Student: The target is protein NrdI from Brucella melitensis.

Target sequence: MSLIVYFSSRSGNTHRFVERLGVRSSRIPLEASGALQVREPFVLVTPTYGGGSTKGAVPNPVIRFLNDADNRALIRGVIAAGNSNFGEAFCIAGNIISAKCGVPYLYRFELLGTAEDVGNVRNGMEQFWTRQTQA

Starting binder: NNLSISELREKILEELREAAKKYGSRSAKFVLEQIDRNGEFKKFSKSSLEFFLEYIKKNPKKQDLGFIYAALVAKN

Structure prediction before any mutation:
């Protein structure tokens, strides 16, 4: 069974996307006091911050989560949400995490995502995990 | 099918460019960007390249190419 780990601000945009996927998920808490530990491989879903620059593009709670070596060893891919107003930095958190963790960047979408995005990610996650277990 | 690894890579790039241009495929554009950012595509075995080329040709409008590409990166 695949796991999605995700971060979502209090606005809930990414949370709503992940709910629409209908897959097993764990939410990274906003505060370090509620640190999340995972015990199985996962794909990360994260929004992109930073207002159009690479600086601050990865949310601090996501950085803290991935700085835990046990969590970092289990990431298998990243999906990023973004704002098209960021221009060249659209969904750049996906590129940064992919490079830093040595995992593939799987998909990107705008804000809450569309019904098409939900279908694409659900379908693609199945393809991705199936091929991982058959390798 | 007797294409070399080099020829398979070129055919894949050609098919992805066509899908991005002709069908407006965001998935094909995304994969082209991932290929351009690192050297993982150059590590693909002949069988992985054959599979990827065939998948793209049979599914030119599907938007899951990023996931397929990523799975092949992980395999290789």
């Amino acid at each position: 069974m695949s796991l999605i780990v995700y971060f979502s601000s209090r606005s809930g945009n990414t949370h709503r996307f992940v709910e629409r996927l209908g897959v097993r998920s764990s939410r990274i808490p906003l505060e370090a006091s509620g640190a999340l530990q995972v015990r199985e491989p996962f794909v990360l879903v994260t929004p992109t911050y930073g207002g159009g620059s690479t600086k601050g593009a990865v949310p601090n709670p996501v950085i803290r989560f991935l700085n835990d070596a046990d969590n970092r060893a289990l990431i298998r891919g990243v999906i990023a949400a973004g704002n098209s107003n960021f221009g060249e930095a659209f969904c750049i958190a996906g590129n940064i995490i992919s490079a830093k963790c040595g995992v593939p960047y799987l998909y990107r979408f705008e804000l809450l995502g569309t019904a098409e995005d939900v279908g694409n990610v659900r379908n693609g996650m199945e393809q991705f995990w199936t091929r991982q277990t058959q390798a | 099918n007797n294409l070399s690894i080099s020829e398979l890579r070129e055919k894949i790039l050609e098919e992805l460019r066509e899908a991005a241009k002709k069908y407006g495929s965001r998935s094909a554009k995304f994969v082209l960007e991932q290929i351009d950012r690192n050297g993982e595509f150059k590590k693909f075995s002949k069988s992985s390249l054959e599979f990827f080329l065939e998948y793209i040709k049979k599914n030119p409008k599907k938007q899951d190419l990023g996931f397929i590409y990523a799975a092949l990166v992980a395999k290789n």

Tutor: All the structures and effects we discuss are model-based predictions, untested by experiment.

Student: Assume F30Q is introduced into the starting binder. Is binding predicted to drop?

Tutor: Yes, it is predicted to drop. F30, on the binder's helix 2, lies against the target's Y105, L106, Y107 and R108, where a loop runs into a strand. Glutamine hydrogen-bonds to the backbone of Y105 but gives up the other residues. The binder's F51 and I68 also lose contacts, although its R26 gains one with the target's F90. A hydrogen bond seems a poor trade for the ring's broad surface. The starting binder remains the template, meaning the best design so far, on which each variant is built.

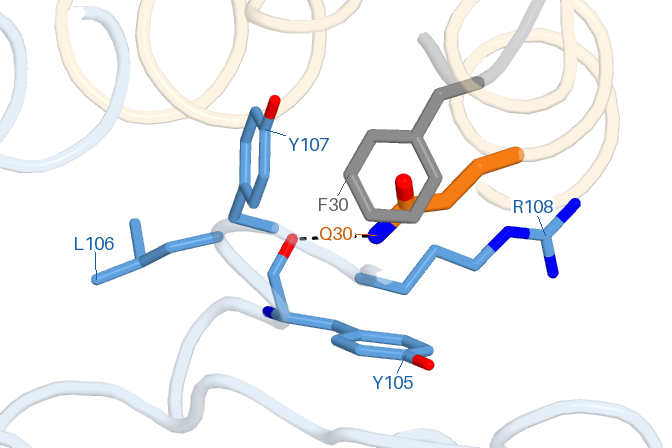
F30Q beside the target's Y105 to R108, with the old side chain gray, the new one orange and target residues blue. Dashes in these pictures mark polar contacts in a single prediction; the text follows the consensus of the predictions, so the two can differ.

Student: I need a binder at least as good as the template. Does F30W/I68K clear that bar?

Tutor: No, it is predicted to fall far short. The variant has no reliable placement on the target, so its contacts are unknown. Tryptophan may be too bulky for the site of F30, while lysine puts a charge on helix 5 where I68 rests against the target's Q127. Either swap, or both, could be responsible.

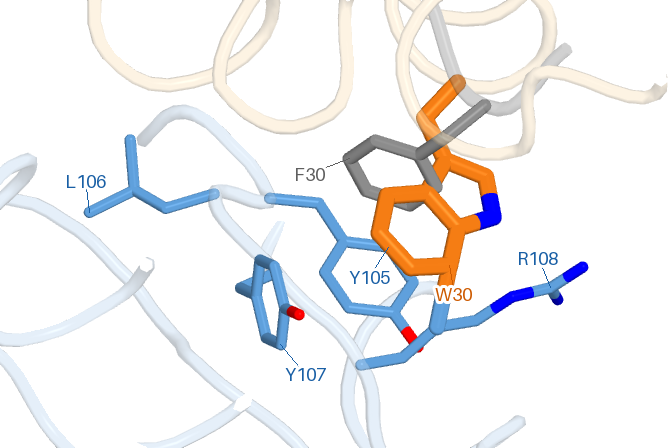
F30W beside the target's Y105, L106, Y107 and R108.

Student: How should F30Y/K62R rank against the template?

Tutor: Far below it in predicted binding, again without a trustworthy bound structure. The binder's K62 sits in a loop and only grazes the target's N123, and arginine keeps its charge. Tyrosine adds a hydroxyl to a closely packed ring, which can be costly without a hydrogen-bonding partner. That makes F30Y the likelier cause, though the pair cannot establish it.

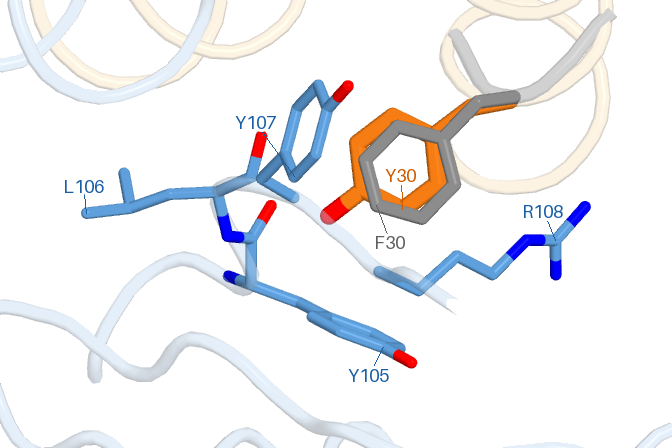
F30Y, overlaid on the template's pose, with the target's Y105 to R108.

Student: How does A70V alter the way the binder recognises the target?

Tutor: Predicted recognition worsens sharply. A70, on the binder's helix 5, fits against the target's P104 and F128. Valine keeps P104 and meets L106 instead of F128, while the binder's R37, F51 and I68 all lose contacts. Such scattered losses suggest that the branched side chain wedges the two surfaces apart.

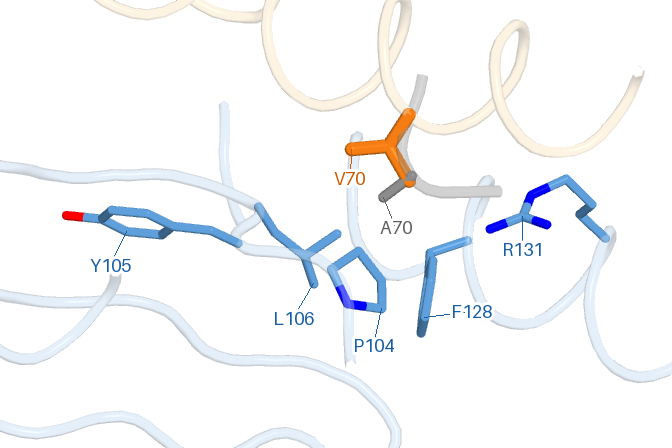
A70V among the target's P104, Y105, L106, F128 and R131.

Student: Would K62W/A70M be a stronger or a weaker candidate?

Tutor: Much weaker, the predictions suggest, and no dependable binding arrangement emerges. Methionine may overfill the space beside the target's P104 and F128, in keeping with the valine result. The tryptophan in the binder's loop could also contribute.

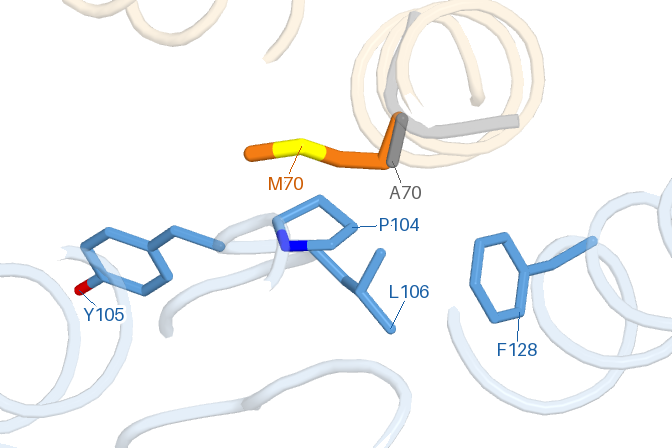
A70M, overlaid on the template's pose, with the target's P104, Y105, L106 and F128.

Student: How would you characterise the impact of R26W on the bound state?

Tutor: The modelled bound state is destabilised. R26, on the binder's helix 2, forms a salt bridge with the target's D117. Tryptophan cannot pair with that charge and merely brushes the target's R108, so it apparently offers little in return. The binder's R37 also loses contact with the target's N95.

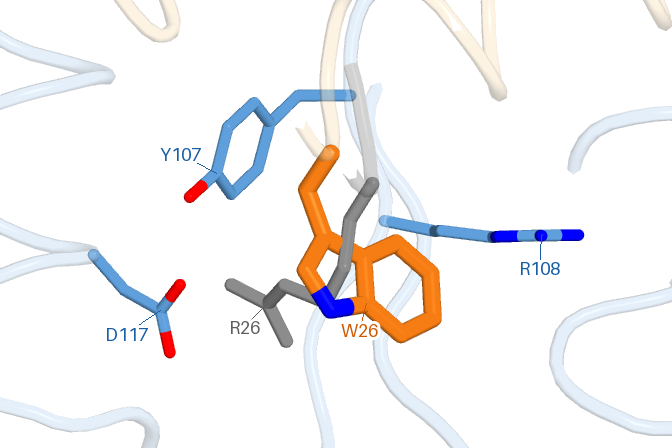
R26W near the target's Y107, R108 and D117.

Student: Suppose we introduce F30Y/V73A. Is binding expected to drop?

Tutor: Yes, it is expected to drop steeply, and the binder's position becomes uncertain. Its V73, on helix 5, has no lasting contact with the target in the template, so suspicion again falls on tyrosine. Both variants containing F30Y fare badly, although neither isolates it.

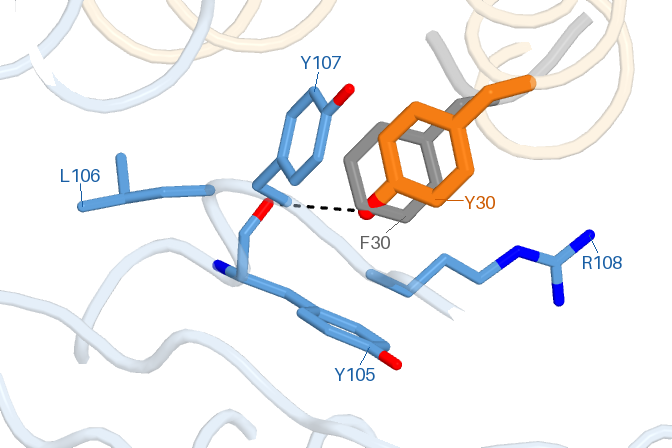
F30Y beside the target's Y105, L106, Y107 and R108.

Student: Does A74L at least match the template?

Tutor: Yes, and it is predicted to surpass it by a wide margin. A74, on the binder's helix 5, scarcely reaches the target's Q132, whereas leucine settles against P104 and F128. Along the same binder helix, F67, I68 and A70 gain contacts with the target's F128, R131 and L106, respectively. Leucine probably fills a hydrophobic gap and helps seat the whole helix. This variant becomes the template.

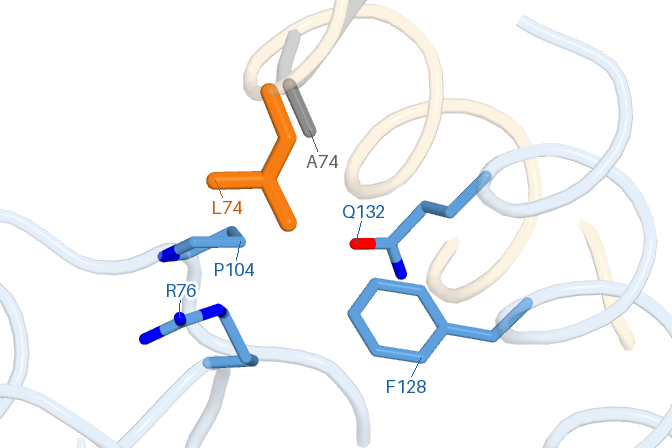
A74L among the target's R76, P104, F128 and Q132.

Student: Where does A70G rank against this template?

Tutor: Above it in predicted binding. The binder's A70 presses on the target's P104, L106 and F128, while glycine only skims them. Lighter contact does not itself explain a gain, and glycine usually weakens a helix. Perhaps removing the methyl group lets the helix sit more comfortably, which fits the poor showing of the valine and methionine variants. The template now carries A70G/A74L.

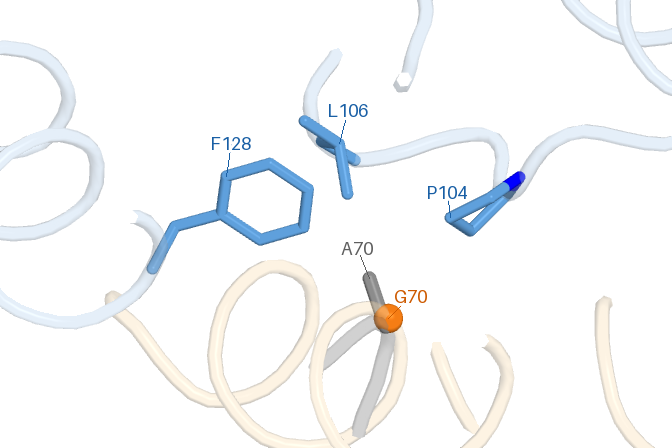
A70G facing the target's P104, L106 and F128.

Student: What does E33W/R37S do to recognition?

Tutor: Recognition is predicted to worsen. On the binder's helix 2, E33 forms a salt bridge with the target's R108, and R37 hydrogen-bonds to the target's N95. Both interactions disappear. Tryptophan leans on the target's N95 and Y105, while serine makes no stable contact. The binder's Q34 trades its packing against Y105 for a hydrogen bond to that residue's backbone, and I68 loses the target's R131. The new contacts seem not to repay the lost polar pairings, though the swaps cannot be judged separately.

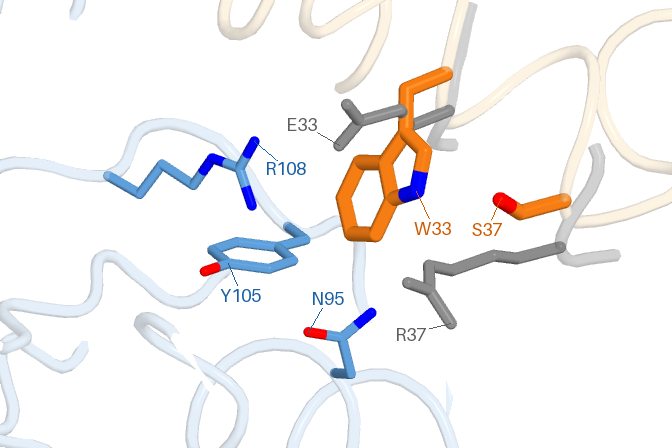
E33W/R37S beside the target's N95, Y105 and R108.

Student: Would D64I make a stronger or a weaker candidate?

Tutor: Neither; its predicted binding is about equivalent. D64, in the binder's loop before helix 5, hydrogen-bonds to the target's N123. Isoleucine instead lies along a target helix at N120, G124 and Q127, while the binder's Q63 loses its contact with N120. The gains and losses may cancel, and the template stays as it is.

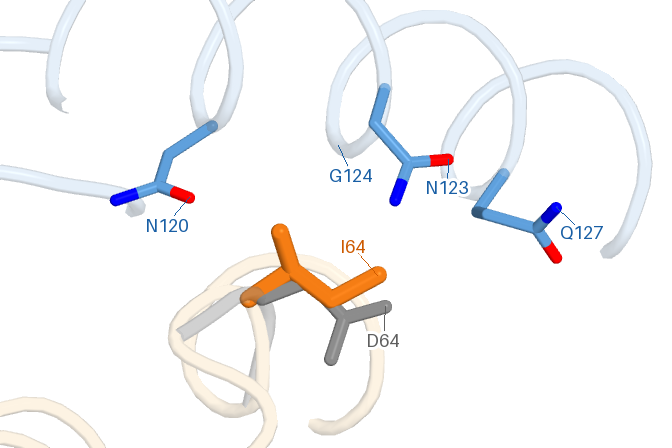
D64I beside the target's N120, N123, G124 and Q127.

Student: What is the impact of G66Y on the bound state?

Tutor: It is strongly destabilised in the prediction. G66, on the binder's helix 5, lies just within reach of the target's Y105 and L106. Tyrosine contacts L106 and Y107, but the binder's Q34 comes away from the target's Y105. A large ring probably obstructs the close approach that glycine allows, so a side chain can touch more and still fit worse.

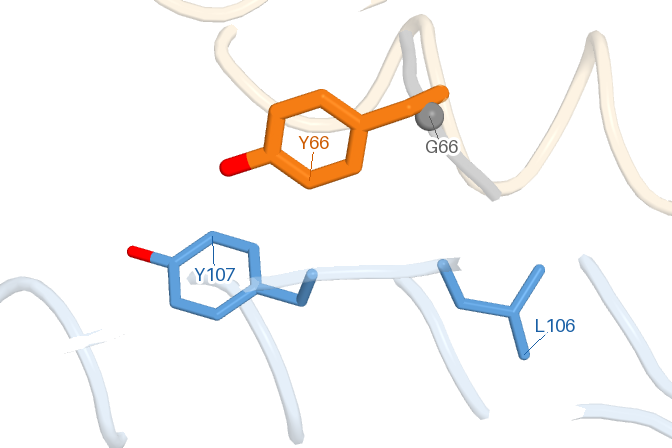
G66Y beside the target's L106 and Y107.

Student: Assume D64E is introduced. Is binding predicted to drop?

Tutor: No, it is predicted to stay about level. Glutamate keeps the negative charge but exchanges the hydrogen bond to the target's N123 for contact with G124. Together with D64I, this suggests that the hydrogen bond is replaceable. The template keeps D64.

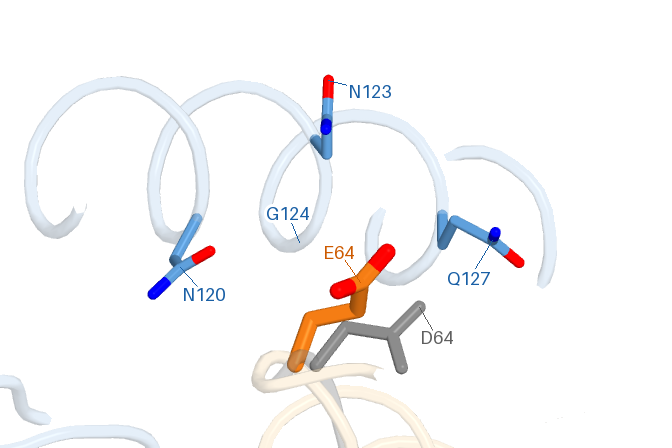
D64E beside the target's N120, N123, G124 and Q127.

Student: Does I68G clear the bar set by the template?

Tutor: No, its predicted binding falls far short. I68, on the binder's helix 5, rests against the target's Q127 and R131, and glycine holds neither. The binder's Q63 also loses the target's N120, although its V73 gains P104. Glycine likely removes useful packing here and may loosen the helix, despite being favoured just two positions away.

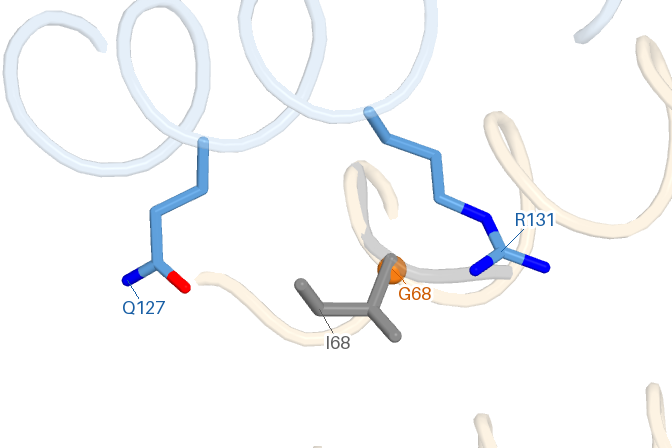
I68G facing the target's Q127 and R131.

Student: How should A71M be ranked?

Tutor: Roughly level with the template in computed binding. A71, on the binder's helix 5, touches the target's F128. Methionine keeps that contact and reaches the target's R131, but the binder's I68 loses R131 in turn. There seems to be room for a longer side chain without a net benefit, so the swap is not carried forward.

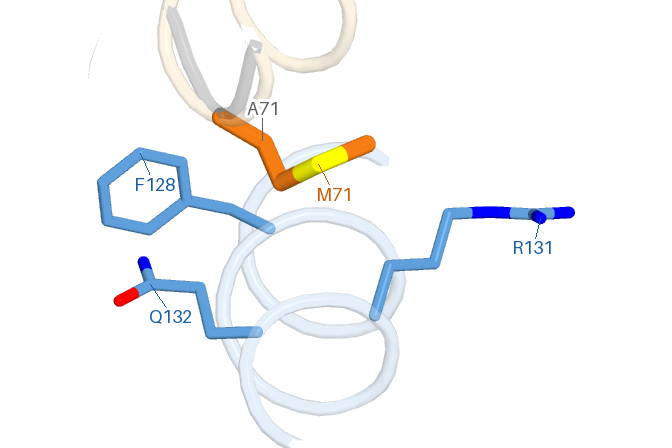
A71M near the target's F128, R131 and Q132.

Student: How does K62S alter recognition?

Tutor: Predicted recognition is essentially unchanged. Neither lysine nor serine at this binder loop position stays in contact with the target, which is consistent with a neutral result. The template is retained.

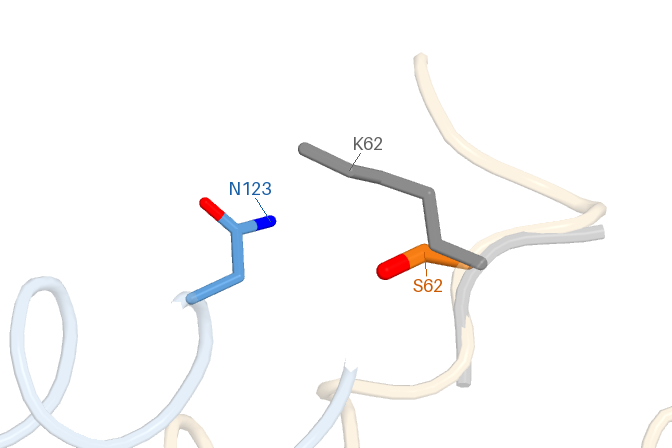
K62S near the target's N123.

Student: Would K62S/D64I be a stronger or a weaker candidate?

Tutor: Stronger, according to the predictions, although each swap alone is about neutral. The binder's I64 again replaces the hydrogen bond to the target's N123 with packing on N120, G124 and Q127, and S62 still has no lasting contact. This time the binder's Q63 keeps the target's N120, and its V73 gains P104. Serine may help the loop accommodate isoleucine, but the contacts do not show how. Both swaps are kept.

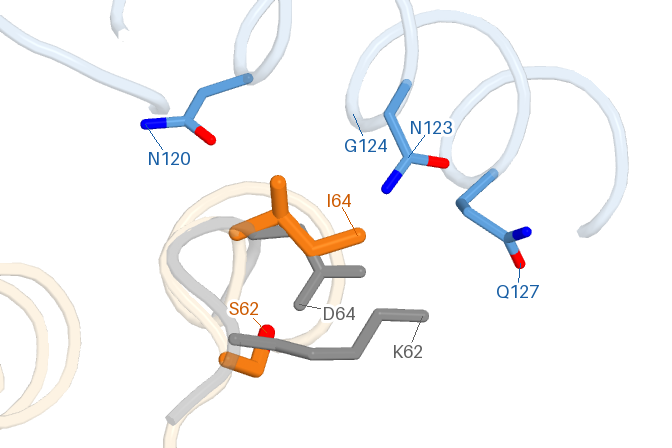
K62S/D64I with the target's N120, N123, G124 and Q127.

Student: Which design is best overall?

Tutor: The one carrying K62S/D64I/A70G/A74L. It is predicted to bind far better than the starting binder, with a confidently modelled interface.

Final sequence: NNLSISELREKILEELREAAKKYGSRSAKFVLEQIDRNGEFKKFSKSSLEFFLEYIKKNPKSQILGFIYGALVLKN

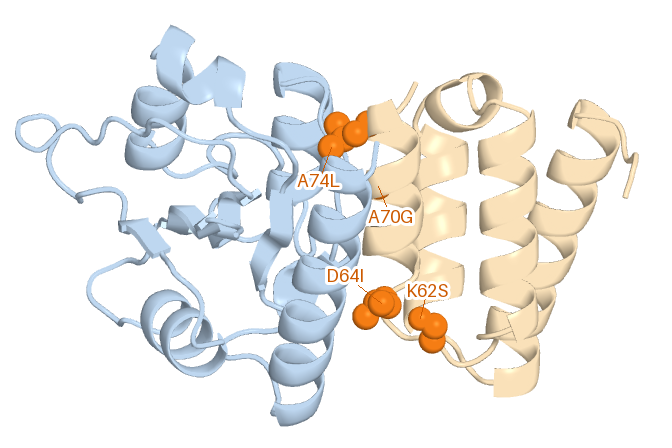
The whole final complex, with the target pale blue, the binder pale orange and the side chains that differ from the start as orange spheres.

Student: What does this target want from a binder?

Tutor: The predictions favour a closely seated, largely hydrophobic helix 5. At its centre the binder's F67, which no variant changes, nestles among the target's I79, L106, Y107, V121, G124, M125 and F128. Around it, the preferred binder residues are leucine at 74, reaching the target's P104 and F128, isoleucine at 68, against Q127, and glycine at 66 and 70, where space appears tight. Position 71 accepts alanine or methionine. In the preceding loop, isoleucine at 64 helps when paired with serine at 62.

On helix 2, they favour phenylalanine at 30, spread across the target's Y105 to R108, along with E33 and R37 as partners for the target's R108 and N95. Arginine is preferred to tryptophan at 26, although its salt bridge is not among the final design's contacts.

The predictions argue against adding bulk at 66 or 70, stripping the side chain from 68, replacing F30, or giving up both polar partners at 33 and 37. Extra hydrophobic surface appears to pay where there is a gap to fill, while the tightest spots favour the smallest residue.